# Mutating a nanobody against a death-on-curing family toxin

The target is a type II toxin-antitoxin system death-on-curing family toxin from a Verrucomicrobiota bacterium.

Target sequence: MSESPFLYLTVEQIQALHAIAIEEFGGRPGLMDASNLQMAARVPYDVWLLDGGDIWEQAAAYAYSITHHPPYHDGNKRTALACALAFLDINGCDQHNFDEGNLFEAIGWLAKHELSRRAFAQYLRDAYDGTRGTWGEDTPEG

Starting nanobody, numbered sequentially: EVQLVESGGGVVQPGGSLRLSCVASRIIFRYGIMAWYRQTPGNQRDWLATITSDGRTGYADSVKGRFTVSRDNAKNTVYLQMNSLRPEDTALYYCRDVIFKYWGQGTLVTVSS

In silico complex, binder last:
């Protein structure tokens, strides 16, 4: 009966993000494992439902699932990042980070088990907070 | 090809209402996730609302209770109903597709004081 307050990506939307990643960065297209794709679409909801995970932990769950249980022949790391960022965006946390390259490097560490899912969630949160200003509350006169 | 087209902006008095429309191409409407943003000069675009393909919605705190996003699948159109408008709602309003990362051209809303 509980309904998540967050909006989630469908299988079709994850596949669209993968197609875009292949078009932009290259690699062999194609689904390697449909069960892994279905898992990636469901795990972020389970993180909220079972663990009380916040938006950052759910975004990290997309990336973790896709890198550790790859659905595709190629482009899994780019797709993992794209899904995490799209999830944040649809839930209102679309702050333009300085450099998606830094996040992609962290995806590499996540994929190699050199960064935990929780640490990646914190990395996403810190990157978002770093782009939010506390603009203008004490703006001086003139 | 043209992907998203906003319309419905204009000049209204404080307390008034407007309905914005965003017509999307068939592919964007089917696969995308549609969101509304607004922007004032010199600032980043601010997220307002999101609607998924199955009709679930989310809102920024600043517009909850005043703005409503909806969709009409027969017309490939997403709407933003804006009620109880305030001068600070004056902005250029964009629809966006999150999946394909496309932005419309924007439609101007002016709430005259």
């Amino acid at each position: 009966m509980s309904e998540s307050p967050f909006l989630y990506l469908t299988v079709e939307q994850i596949q669209a993000l993968h197609a875009i990643a292949i078009e932009e960065f290259g690699g062999r297209p194609g689904l390697m494992d449909a069960s892994n794709l279905q898992m990636a679409a469901r795990v972020p909801y389970d993180v909220w439902l079972l663990d009380g995970g916040d938006i950052w932990e759910q975004a990290a769950a997309y990336a973790y699932s896709i890198t550790h249980h790859p659905p595709y022949h190629d482009g899994n790391k780019r797709t993992a990042l794209a899904c995490a960022l799209a999830f944040l965006d649809i839930n209102g946390c679309d702050q333009h980070n300085f450099d998606e390259g830094n996040l992609f490097e962290a995806i590499g560490w996540l994929a190699k088990h050199e960064l935990s899912r929780r640490a990646f969630a914190q990395y996403l949160r810190d990157a978002y907070d770093g782009t939010r200003g506390t603009w203008g509350e004490d703006t001086p006169e003139g | 090809e043209v992907q998203l087209v906003e319309s419905g902006g204009g000049v209204v008095q404080p307390g008034g209402s407007l309905r914005l429309s965003c017509v999307a191409s068939r592919i964007i409407f089917r696969y995308g996730i549609m969101a509304w943003y607004r922007q004032t000069p010199g600032n980043q675009r601010d997220w307002l609302a999101t609607i998924t393909s199955d009709g679930r919605t989310g809102y920024a705190d600043s517009v909850k209770g005043r703005f409503t996003v909806s969709r009409d699948n027969a017309k490939n159109t997403v709407y933003l109903q804006m009620n109880s408008l305030r001068p600070e709602d004056t902005a250029l309003y964009y629809c966006r597709d999150v999946i394909f990362k496309y932005w419309g051209q924007g439609t101007l809303v002016t709430v005259s004081s």

All structures and binding outcomes here are computed predictions, not laboratory measurements.

## 1. I33P+T50V+V98L+I99Y

Nanobody Ile33, Thr50 and Val98 surround target Ile90, with Thr50 hydrogen-bonding to its backbone, while Ile99 rests on target Gln13 and Leu17. Replacing all four is expected to hurt greatly. No reliable binding arrangement emerges, so no single mutation can be blamed. The starting nanobody remains the working design.

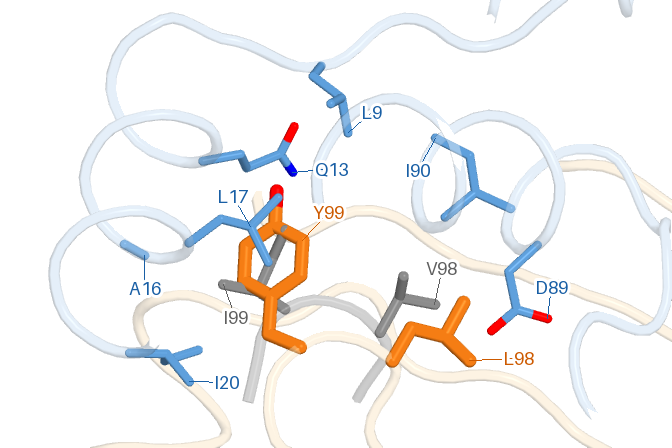
I99Y and V98L (old side chains gray, new orange) beside target Gln13, Leu17, Asp89 and Ile90 (blue). The close-ups each come from a single predicted structure, whose polar contacts are dashed; only those that persist from model to model count as bonds in the text.

## 2. S53P+D54E+R56L

In CDR2, Ser53 grazes target Gln13, Arg56 grazes target Leu7, and Asp54 has no lasting contact. This mutant is expected to help and becomes the working design. Pro53 and Leu56 keep those faint contacts and Glu54 just reaches target Thr10, too little change to explain the gain.

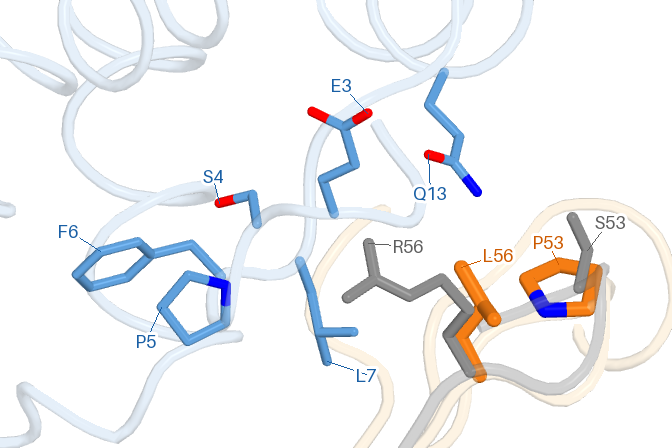
R56L and S53P with target Glu3 through Leu7 and Gln13.

## 3. Y31V+G32K+T52V+T57N

Nanobody Tyr31 and Gly32 brush target Gln13, while Thr52 packs against target Leu7 and Thr57 skims it. The combination is expected to hurt badly and is dropped. The modelled complex is too uncertain to show why.

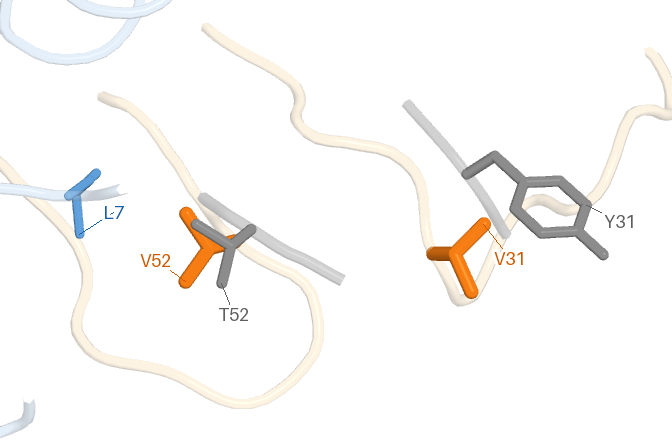
Y31V and T52V near target Leu7, with the mutant laid onto the working design's pose.

## 4. G58K

Gly58 in CDR2 makes only glancing contact with target Leu7. Lysine here is expected to help greatly and joins the working design. It hydrogen-bonds to the backbone of target Pro5 and lies against Leu7 and Asn91. Its long hydrocarbon stem probably fills space that glycine leaves empty, carrying the amino group within reach of the backbone.

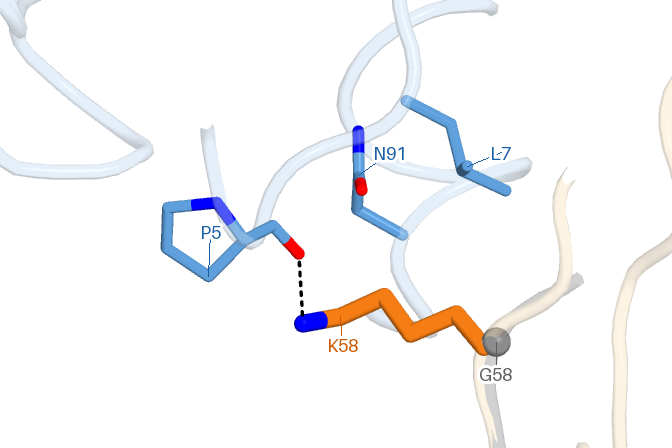
G58K with target Pro5, Leu7 and Asn91.

## 5. T52G+R96L+I99L+F100M

Thr52 touches target Leu7. In CDR3, Arg96 forms a salt bridge with target Asp89, while Ile99 and Phe100 cover the target helix at Gln13, Ala16, Leu17 and Ile20. These mutations are expected to hurt severely, and none is kept. The nanobody cannot be placed with confidence, perhaps because several contacts change at once.

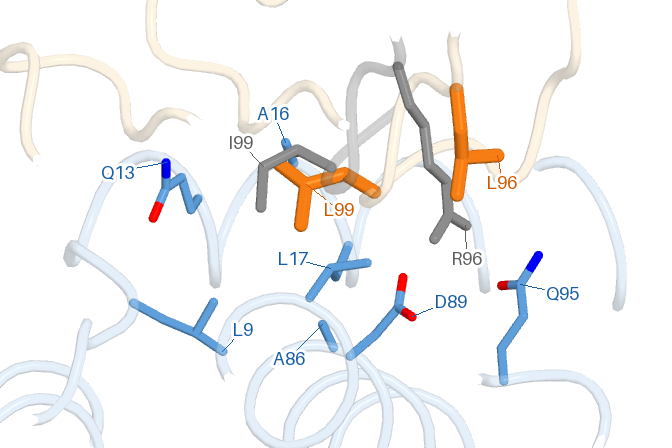
I99L and R96L with target Gln13, Leu17 and Asp89.

## 6. I28V+M34L+L56R+V98L

Ile28 and Met34 in CDR1 have no stable target contact. Leu56 grazes target Leu7, and Val98 sits against target Ala86, Asp89 and Ile90. The mutant is expected to hurt, so the working design stands.

Arg56 packs against target Leu7 and hydrogen-bonds to the Ser4 backbone, but Leu98 loses target Ala86. Nanobody Lys101 replaces Arg96 as the salt-bridge partner of target Asp89, and framework Tyr37 lets go of target Asp89 and Asp94. These losses may outweigh the gains.

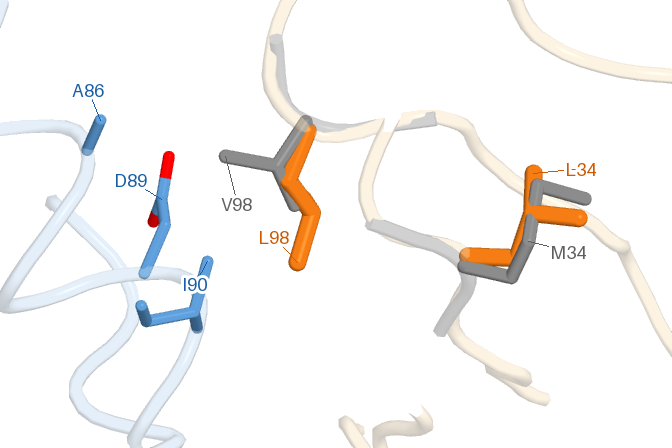
V98L and M34L with target Ala86, Asp89 and Ile90.

## 7. V98L

Now only Val98, seated on target Ala86, Asp89 and Ile90, changes. Alone, this mutation is expected to hurt greatly, and it is rejected. Again the Ala86 contact disappears and the Asp89 salt bridge passes from nanobody Arg96 to Lys101. In this background, compact valine seems to fit the helix surface better than the longer leucine.

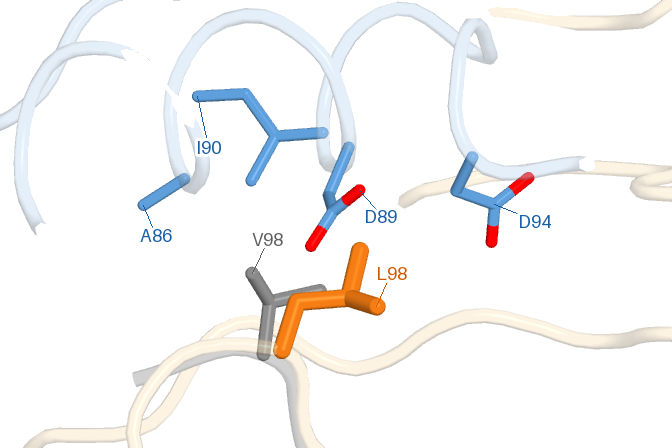
V98L with target Ala86, Asp89, Ile90 and Asp94.

## 8. G32L+I33V+P53D+L56I

Ile33 spans target Gln13 and Ile90. Nanobody Gly32 and Pro53 skim Gln13, and Leu56 skims target Leu7. Expected to hurt considerably, this set is discarded.

Asp53 and Lys58 gain hydrogen bonds to target Gln13 and Asn91 respectively, and Ile56 settles against Leu7. However, Val33, Lys58 and Ile99 lose their respective packing against target Gln13, Asn91 and Leu17. The new bonds apparently do not make up for the looser fit.

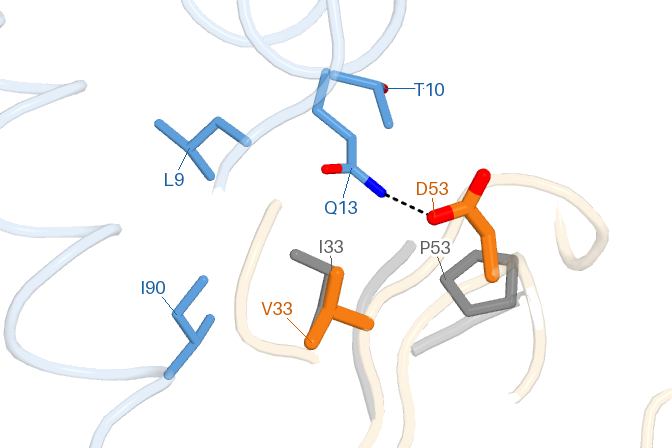
I33V and P53D with target Leu9, Thr10, Gln13 and Ile90.

## 9. Y31D+I33H+T52L+L56F

Tyr31 brushes target Glu12 and Gln13, and Ile33 rests on target Gln13 and Ile90. Thr52 and, faintly, Leu56 meet target Leu7. Together the mutations are expected to hurt heavily and are set aside. No dependable complex is predicted, leaving the cause open.

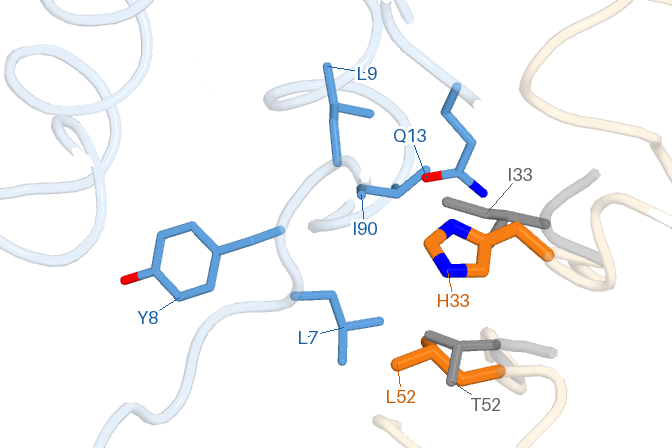
I33H and T52L with target Leu7, Gln13 and Ile90.

## 10. I28P+Y31I+G32A+V98L

In CDR1, Ile28 has no lasting contact, Tyr31 grazes target Glu12 and Gln13, and Gly32 grazes the latter. Val98 still sits on target Ala86, Asp89 and Ile90. This combination is expected to help, and all four mutations enter the working design.

Ile31 packs against Glu12, and its backbone hydrogen-bonds to Gln13, while Pro28 and Ala32 make no steady contact. Leu98 again loses Ala86, the Arg96 salt bridge breaks, and Tyr37 releases target Asp89 and Asp94. Since V98L alone is expected to hurt, the CDR1 mutations as a group probably compensate for it or accommodate it.

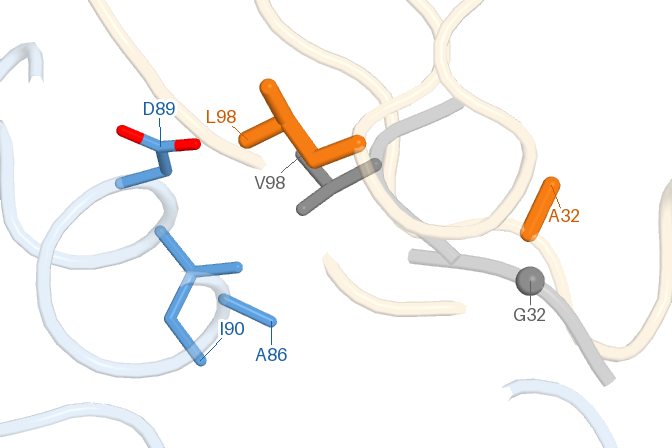
V98L and G32A with target Ala86, Asp89 and Ile90.

## 11. R30S+I33Q+F100H

Arg30 has no regular target partner, Ile33 touches target Gln13 and Ile90, and Phe100 covers target Ala16 and Ile20. The changes are expected to hurt sharply and are not adopted.

Gln33 keeps both contacts and adds hydrogen bonds to target Gln13 and the Tyr8 backbone, while His100 retains only Ile20. Moving polar side chains out of water and onto nonpolar surfaces may cost more than those bonds return.

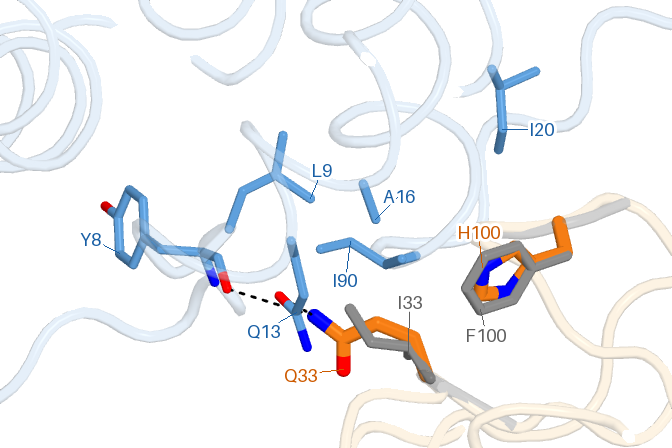
I33Q and F100H with target Tyr8, Gln13, Ala16, Ile20 and Ile90.

## 12. P28V+I31Y+A32G+M34L

Of these CDR1 residues, only Ile31 engages the target, at Glu12 and Gln13. The working design is retained, as this mutant is expected to hurt greatly. Tyr31 merely brushes both residues and lacks the backbone hydrogen bond, although Tyr37 regains target Asp94. A plausible reading is that Leu98 is left without its compensation from CDR1.

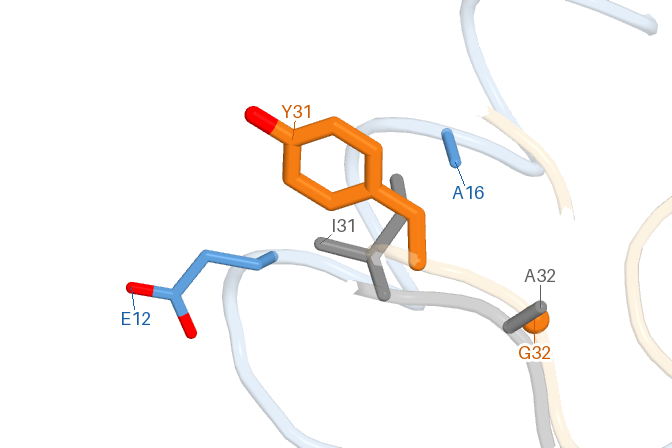
I31Y and A32G with target Glu12 and Ala16.

## 13. I31A+T57V+F100R+K101R

Ile31 holds target Glu12 and Gln13, Thr57 skims target Leu7, Phe100 covers target Ala16 and Ile20, and Lys101 pairs with target Asp89. Mutating them is expected to hurt, and nothing carries forward.

Ala31 and Arg100 scarcely reach their predecessors' partners, Val57 loses touch with Leu7, and Arg101 pairs with target Glu100 instead. Alanine is probably too short, and arginine too polar for the Ala16 and Ile20 patch.

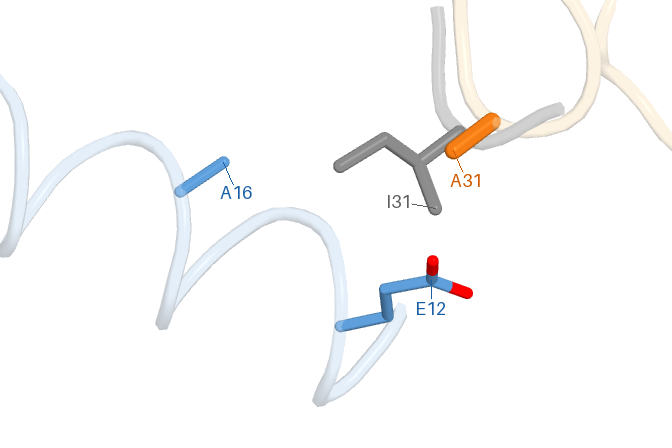
I31A with target Glu12 and Ala16.

## 14. R30K+A32G+T52I

Nanobody Arg30 and Ala32 lack stable contacts, while Thr52 leans on target Leu7. This mutant is expected to hurt and is passed over. Ile52 still packs against Leu7, and Arg96 recovers its salt bridge with target Asp89, so the contacts do not explain the decline.

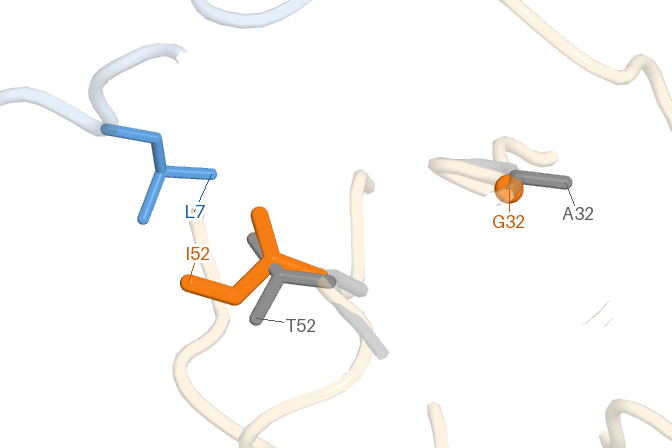
T52I and A32G with target Leu7.

## 15. I31L+L56M+K58R

Ile31 engages target Glu12 and Gln13, and Leu56 grazes target Leu7. Lys58 bonds to the target's Pro5 backbone and lies along Leu7 and Asn91. The substitutions are expected to hurt greatly, leaving the working design unchanged.

Leu31 preserves isoleucine's contacts, Met56 packs against Leu7, and the Arg96 salt bridge returns. Arg58 keeps Pro5 and Leu7 but trades target Asn91 for Phe6. That trade may matter, though no mutant isolates it.

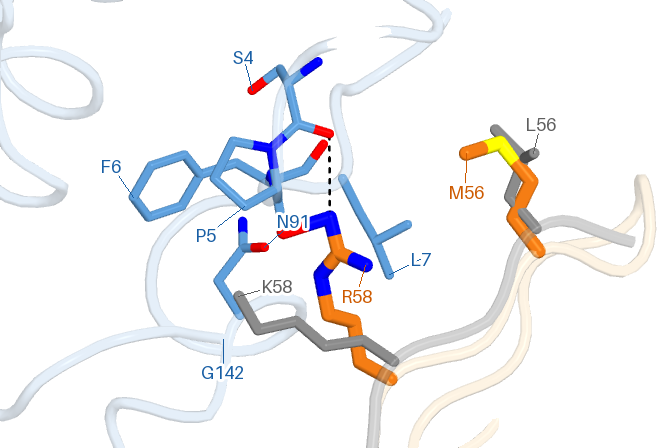
K58R and L56M with target Pro5, Phe6, Leu7 and Asn91.

## The final design

The best design carries I28P+Y31I+G32A+S53P+D54E+R56L+G58K+V98L, from mutants 2, 4 and 10. It is predicted to be far better than the starting nanobody, with a confidently modelled interface.

Final sequence: EVQLVESGGGVVQPGGSLRLSCVASRIPFRIAIMAWYRQTPGNQRDWLATITPEGLTKYADSVKGRFTVSRDNAKNTVYLQMNSLRPEDTALYYCRDLIFKYWGQGTLVTVSS

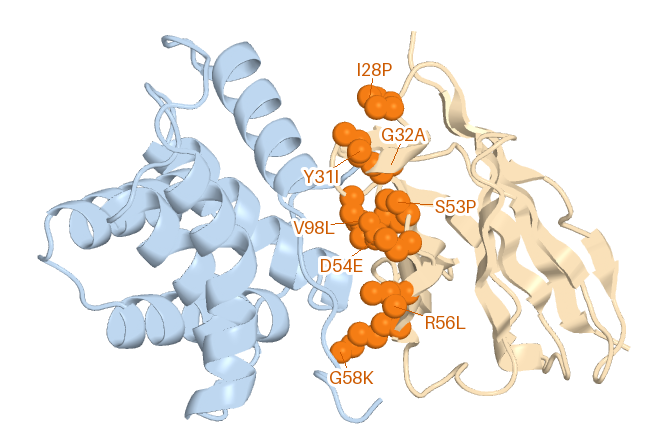
The final complex, with the target pale blue, the nanobody pale orange and side chains that differ from the start as orange spheres.

## What this target wants from a binder

The predictions most clearly favor lysine at nanobody position 58, reaching target Pro5, Leu7 and Asn91. Less directly, combined mutations favor nonpolar side chains along the target helices: Ile31 on Glu12, Ile33 between Gln13 and Ile90, Ile99 on Gln13, and Phe100 over Ala16 and Ile20.

The favored design also keeps small threonines at 50 and 52 against target Leu7, Trp47 on target Asn91 and Gly92, Gln44 bonded to target Arg132, and positively charged Lys101 at target Asp89. Position 98 supplies an aliphatic side chain against target Asp89 and Ile90, with leucine carried forward only alongside the altered CDR1.

The predictions disfavor mutants that put polar residues at 33 or 100, shrink 31 or 33, or introduce Leu98 alone. An added hydrogen bond or restored salt bridge is no assurance of better predicted binding, particularly when packing is lost with it.